User: How does this minibinder sit on its target, a flavoprotein from Bacteroidales?

Target: MDGEHKQSNGLYDRLSRYDADEGVVIAYGSMYGNTEQMAEAIAAELSAQGIKNIVMHNVSKSHPSYIIADIFRYKGLIIGSPTYSNQIYPEIESLLSKILVRELKGRYLGYFGSFTWAGAAVKRLAEFAEKSKFELVGDPVEMKQAMTELNYVQSENLARAMSDRLKKDR

Starting design: DEERYEAIRRAMAENKRRYRGDPAAYAAARLVFRLMLRPRGRGRPDSYSLGLSPEASERHFRRHPEDAALIEEFFGRDTLRLLR

Predicted starting complex, target first:
């Protein structure tokens, strides 16, 4: 009887997409500034593509309730995390759990991460992408330590993919 | 002011390739970008929207007067004026 994946998700998804505004939340964790640099590069390219509502949250500084509120307000979400001790950044992990518990639907997702030895952050974000059922845009970006010229191009491509997807809803 | 924001954004876009090849120019570009971040509303001082905040810019240049010279060197006086 209960179409768990059909009845409630369908109506909820439609209302979420209808009510959500064009815009992008960039939520990132940063230890040494490298993921912050990539978040900035992504935001700059989104702005160059004409996206007006771009909100940035450093997850170590923003209260989670404000981050969640913006994630509910805007259609686009880009999540970035460093890898520390072979794990995703703790505040990013906490944020992912909060998103999943709320069963939010109808968002466009991009993600990026950094590592020194092993890329645990991007691996965990890929698992989140699968569980969330959000629509993945572009190719995820993974950088070793600091941004290279390739990483800048990759971050711009991610931003353009997000912008293109948002513009299709116009 | 959207017109001022867009003028600065265009200046950054026109010089993007130079900034990636020169660490000092890149530092200036990051600084300009951070001045194009507007603190959001009461109670959320650690989150930002893209946009100009004259109050935040004035506070920044008061605390870091050397940054005006850095911006002028790589982006010119016109861009610095738009940020102030």
């Amino acid at each position: 009887m209960d179409g768990e994946h059909k009845q409630s998700n369908g109506l909820y998804d439609r209302l979420s997409r209808y009510d959500a505004d064009e815009g992008v939340v960039i939520a990132y964790g940063s230890m040494y500034g490298n993921t912050e640099q990539m978040a900035e590069a992504i935001a700059a390219e989104l702005s160059a593509q004409g996206i007006k509502n771009i909100v940035m949250h450093n997850v170590s500084k923003s209260h989670p309730s404000y981050i969640i509120a913006d994630i509910f307000r805007y259609k686009g979400l880009i999540i970035g995390s460093p890898t520390y001790s072979n794990q995703i950044y703790p505040e990013i992990e906490s944020l992912l759990s909060k998103i999943l518990v709320r069963e939010l639907k109808g968002r466009y997702l991009g993600y990026f991460g950094s590592f020194t030895w092993a890329g645990a952050a991007v691996k965990r974000l890929a698992e989140f992408a699968e569980k969330s059922k959000f629509e993945l845009v572009g190719d995820p970006v993974e950088m070793k330590q600091a941004m290279t010229e390739l990483n800048y191009v990759q971050s711009e491509n991610l931003a353009r993919a997000m912008s293109d997807r948002l513009k299709k809803d116009r | 002011d959207e017109e001022r924001y867009e003028a600065i954004r265009r200046a950054m876009a026109e010089n993007k390739r130079r900034y990636r090849g020169d660490p000092a120019a890149y530092a200036a570009a990051r600084l300009v970008f951070r001045l194009m971040l507007r603190p959001r509303g009461r109670g959320r001082p650690d989150s930002y929207s893209l946009g100009l905040s004259p109050e935040a810019s004035e506070r920044h240049f008061r605390r870091h007067p050397e940054d005006a010279a850095l911006i002028e060197e790589f982006f010119g006086r016109d861009t610095l004026r738009l940020l102030r």

Reply: Every structure and binding outcome here is computed, not measured. The binder's first two helices cover the target's helical face around E40, A44 and Y152. Binder Y48 and L50 pair backbone to backbone with target M56 and I54, while a binder loop reaches target Y66 and D70.

User: Binder Y26 contacts target Q37 and Y152, F33 rests on target E40, A43, A44 and M56, and G43's backbone hydrogen-bonds to target Y66. True or false: Y26R, F33N and G43V together strengthen binding.

Reply: False; predicted binding gets much weaker, with no reliable pose. Polar asparagine may suit that largely nonpolar patch poorly, or valine may strain the loop, but the replacements aren't separated.

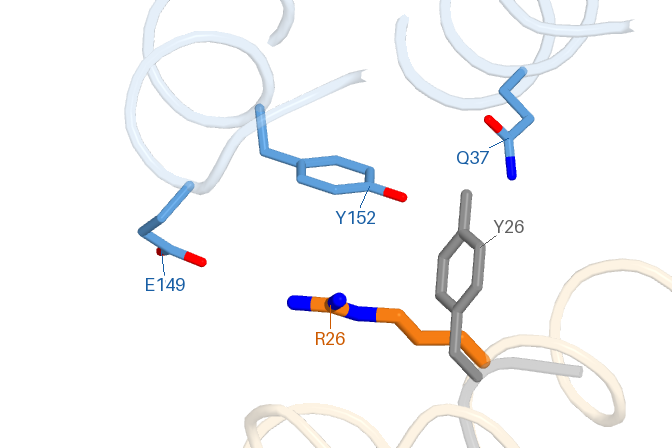
Y26R overlaid on the earlier pose near target Q37, E149 and Y152, with the old side chain gray, the new orange and target residues blue. The close-ups each come from a single predicted structure, whose polar contacts are dashed; the discussion ignores those that don't recur across predictions.

User: Binder R40 touches target V55 and forms a salt bridge with D70, close to the target's positive R73. True or false: R40K would boost affinity.

Reply: False; predicted affinity goes down. Lysine keeps the V55 and D70 contacts and avoids R73, so the contacts don't explain the drop.

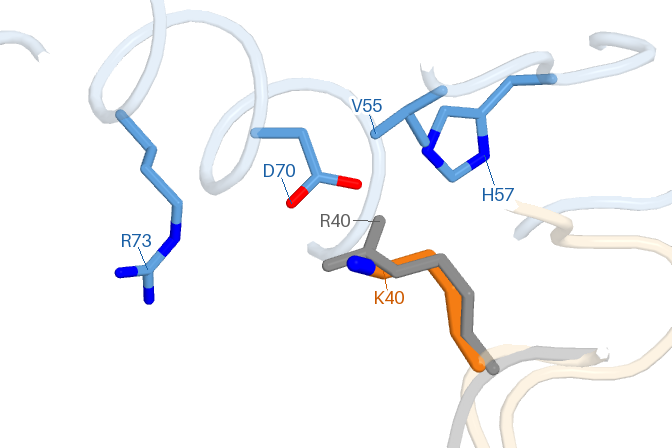
R40K with target V55, H57, D70 and R73.

User: Binder Y26 still meets target Q37 and Y152, F33 covers the patch around target A44, and A56 has no lasting contact. Would you expect Y26R, F33V and A56S to help engagement?

Reply: Yes, they should help, and this variant becomes the working design. R26 lies against target Y152 and bridges to E149 and E156, V33 fits against target A43 and A44, and S56 makes no stable contact. The pose shifts, bringing binder M12 and A13 onto target A48, though some polar contacts go. Arginine plausibly suits the acidic patch, but Y26R also appeared in the previous triple variant, so its companions matter.

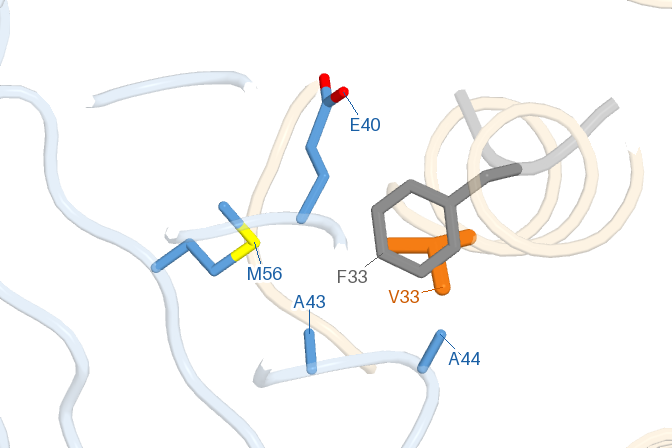
F33V with target E40, A43, A44 and M56.

User: Binder R34 pairs with target E40, L37 touches target M56, and R40 touches target V55. Briefly: R34E, L37F, R40H and binding?

Reply: They impair it severely in the prediction, leaving no dependable pose. Glutamate facing target E40 probably repels, though either other replacement could contribute.

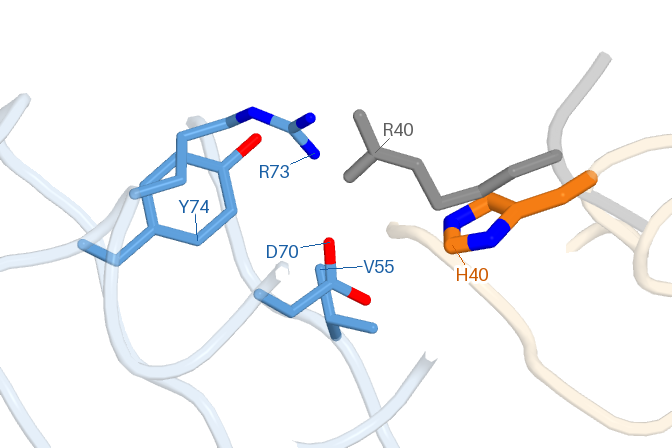
R40H with target V55, D70, R73 and Y74.

User: Binder E6 grazes target K52, and P45 has no settled contact. R30 lies across target Q37, E40, A41 and Y152, hydrogen-bonding to Y152. Is E6P with R30E and P45V an upgrade?

Reply: No, it's a large predicted downgrade, without a convincing pose. Proline can disrupt a helix, and E30 would put negative charge near target E40; either could be responsible.

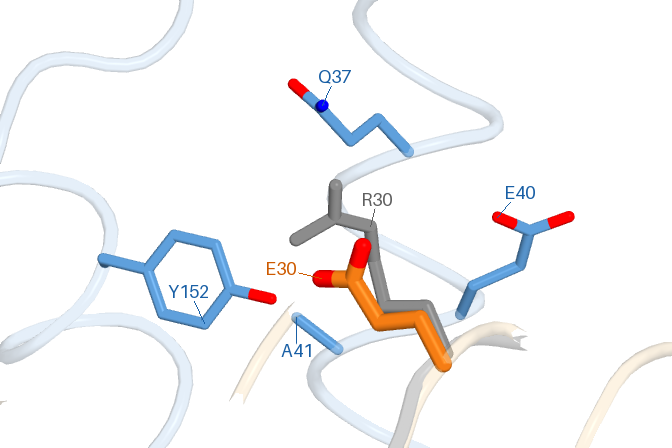
R30E overlaid on the earlier pose near target Q37, E40, A41 and Y152.

User: Is R30Q alone, at that same spot between target Q37 and Y152, predicted to strengthen or weaken binding?

Reply: To weaken it greatly; no trustworthy pose emerges. Glutamine can hydrogen-bond, but likely lacks the reach and positive charge that suit arginine here.

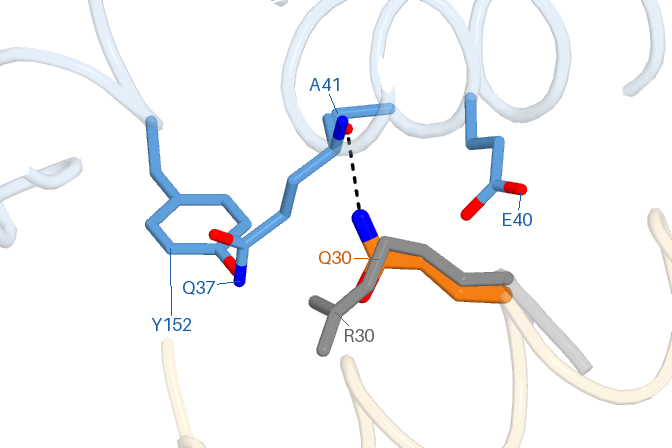
R30Q with target Q37, E40, A41 and Y152.

User: Binder M12 rests on target A44 and A48, R26 bridges to target E149 and E156, and A29 brushes target A44. True or false: M12Y, R26F and A29R strengthen binding.

Reply: False; modelled binding gets far weaker, and the placement is uncertain. Phenylalanine cannot form salt bridges, and the other larger side chains may crowd target A44.

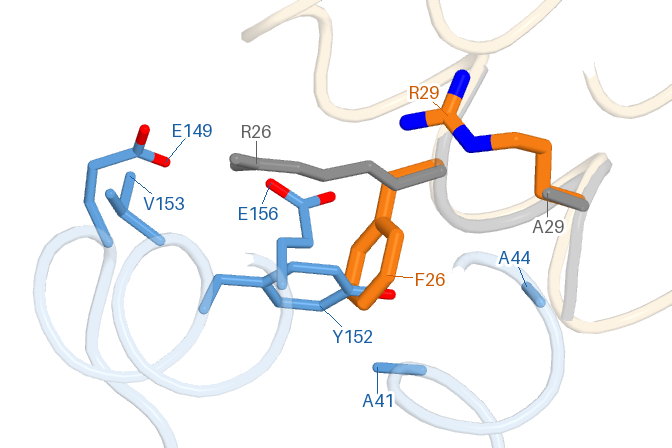
R26F and A29R overlaid on the earlier pose near target A41, A44, E149, Y152, V153 and E156.

User: Binder G21, in a loop, only skims target E149. True or false: G21Y would boost affinity.

Reply: False; predicted affinity falls sharply, with no reliable pose. The loop may need glycine's backbone freedom, or lack room for a ring.

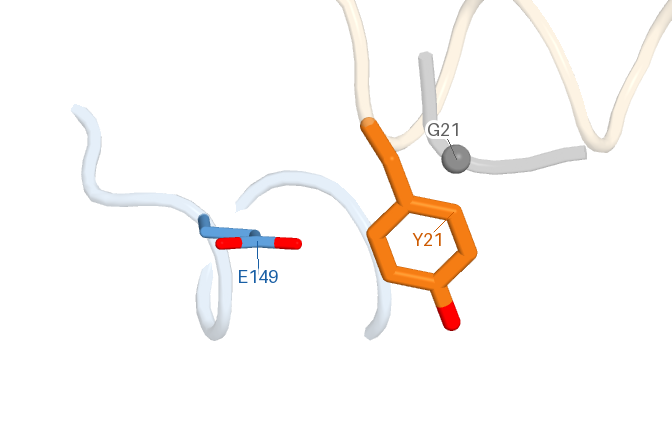
G21Y with target E149.

User: Binder A29 brushes target A44, V33 sits on target A43 and A44, and D46 has no persistent contact. Would you expect A29K, V33L and D46E to help?

Reply: No, they should hinder engagement badly, and no pose is convincing. Longer side chains at binder 29 and 33 might push the helices apart, though neither is tested alone.

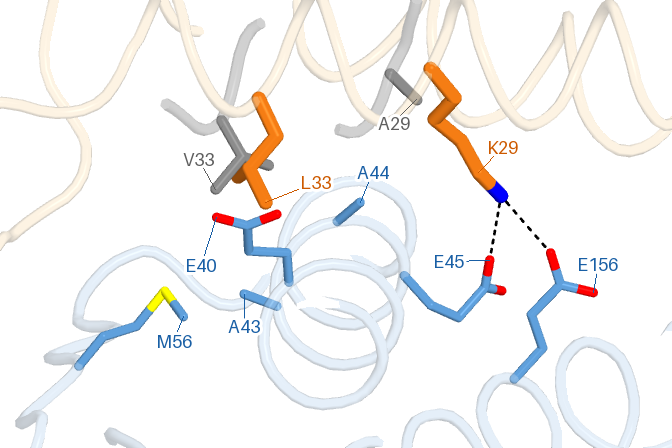
V33L and A29K with target E40, A43, A44, E45, M56 and E156.

User: Binder R26 touches target Y152 and pairs with E149 and E156. Briefly: R26A and binding?

Reply: It impairs predicted binding heavily, leaving the pose unresolved. Alanine has neither the charge nor the length for those salt bridges, which suggests they anchor the working design.

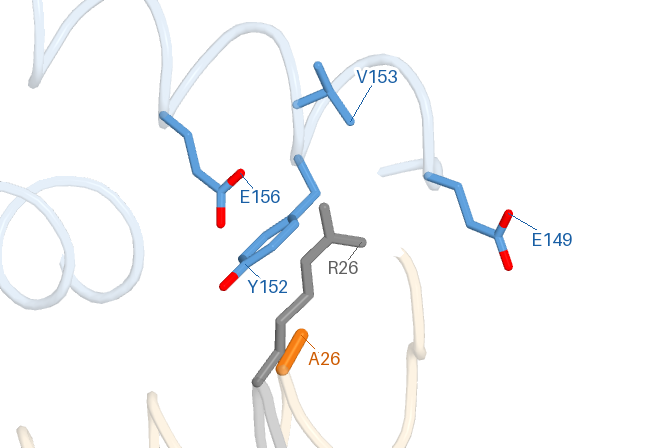
R26A with target E149, Y152, V153 and E156.

User: Binder M12 lies over target A44 and A48. Is M12Y by itself an upgrade?

Reply: No, it's a predicted downgrade. Tyrosine keeps only target A44, and binder A13, K16 and R30 lose some packing, despite new hydrogen bonds from binder Y5 and R9. Flexible methionine probably fits this shallow surface better than a rigid ring.

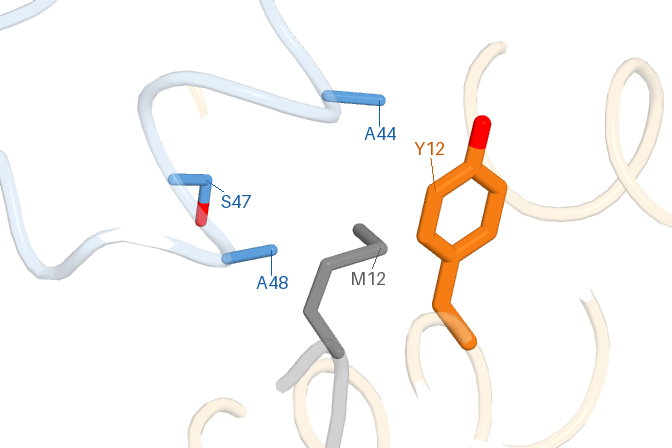
M12Y with target A44, S47 and A48.

User: Binder K16 touches target E45 and A48 and forms salt bridges with E45 and E156. Is K16R predicted to strengthen or weaken binding?

Reply: To strengthen it, so it joins the working design. R16 keeps target A48 and E156 but loses E45, and binder R20 now nears the target's positive R160. Arginine's broader charged group may pair better with E156, though the contacts alone don't explain the gain.

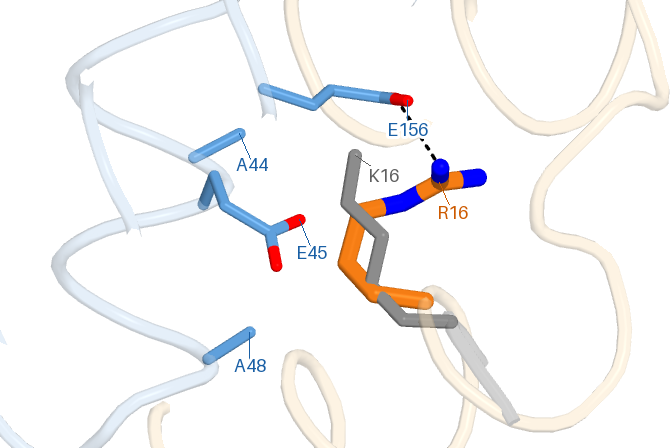
K16R with target A44, E45, A48 and E156.

User: Binder R30 spans target Q37, E40, A41 and Y152, R44 leans on target Y66, and D46's backbone hydrogen-bonds to target S62. True or false: R30S, R44V and D46S strengthen binding.

Reply: False; predicted binding gets weaker. V44 and S46 keep their partners, while S30 only hydrogen-bonds to target E40, and binder M12 leaves target S47. Losing arginine's broad contact is a likely cost, although a pose survives here, unlike with R30Q.

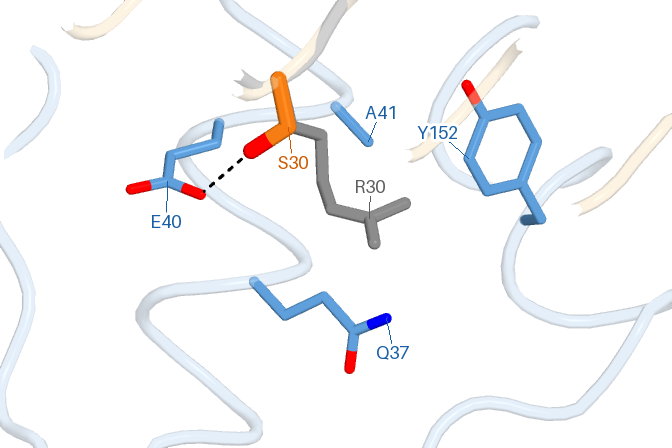
R30S with target Q37, E40, A41 and Y152.

User: Binder R26 bridges to target E149 and E156, R40 bridges to target D70, and binder S47 grazes target H57 and S62. True or false: R26A, R40S and S47R would boost affinity.

Reply: False; computed affinity goes far down. R47 takes over target D70 and touches V55 and H57, near positive R73, while S40 loses contact. A26 still touches target Y152 but forms no salt bridges, probably a major cost given R26A alone.

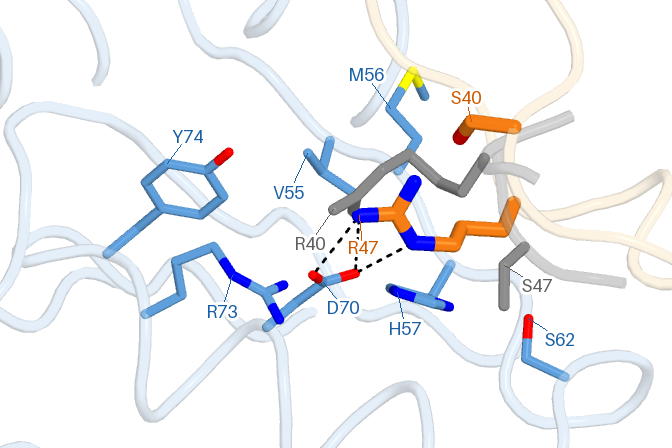
S47R and R40S with target V55, M56, H57, S62, D70, R73 and Y74.

User: Binder R9 lies against target K52, R44 against target Y66, and Y48 pairs with the backbone of target M56. Would you expect R9K, R44I and Y48L to help?

Reply: No, they should hinder engagement greatly, with no dependable pose. Leucine could in principle keep the backbone pairing, so the cause is unclear.

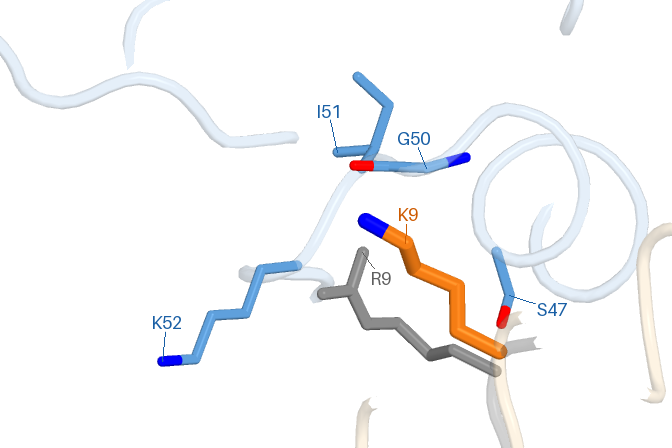
R9K overlaid on the earlier pose near target S47, G50, I51 and K52.

User: Which design comes out best overall?

Reply: The one carrying K16R, Y26R, F33V and A56S, which has a confidently modelled interface and is predicted to bind far better than the start.

Final design: DEERYEAIRRAMAENRRRYRGDPAARAAARLVVRLMLRPRGRGRPDSYSLGLSPESSERHFRRHPEDAALIEEFFGRDTLRLLR

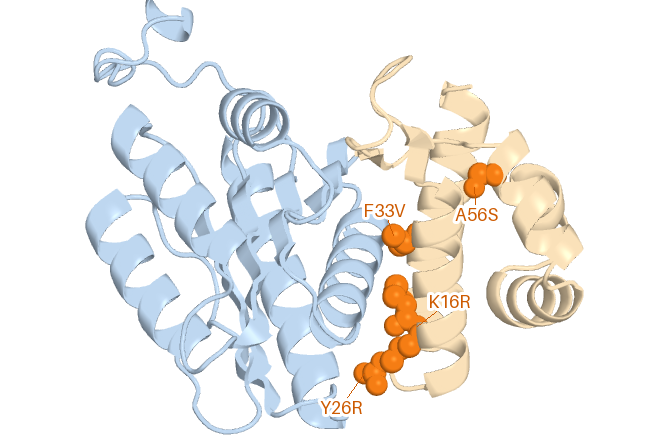
The final complex, target pale blue and binder pale orange, with side chains that differ from the start as orange spheres.

User: What does this target want from a binder?

Reply: The predictions favor arginines along its acidic face: binder 26 for target E149 and E156, binder 16 for E156, and binder 30 reaching across Q37 to Y152. Binder R34 pairs with target E40, and at binder 40, near target D70, arginine outperforms lysine.

Over target A43, A44 and A48, they favor modest or flexible nonpolar side chains, such as binder M12 and V33, though valine's own contribution isn't isolated. The best design also keeps the backbone pairing of binder 48 and 50 with target M56 and I54.

They disfavor shortening the arginines at binder 26 and 30, or putting tyrosine at 12 or 21. Acidic residues facing target E40 and long side chains at binder 29 also look unfavorable, but that evidence comes only from combined replacements.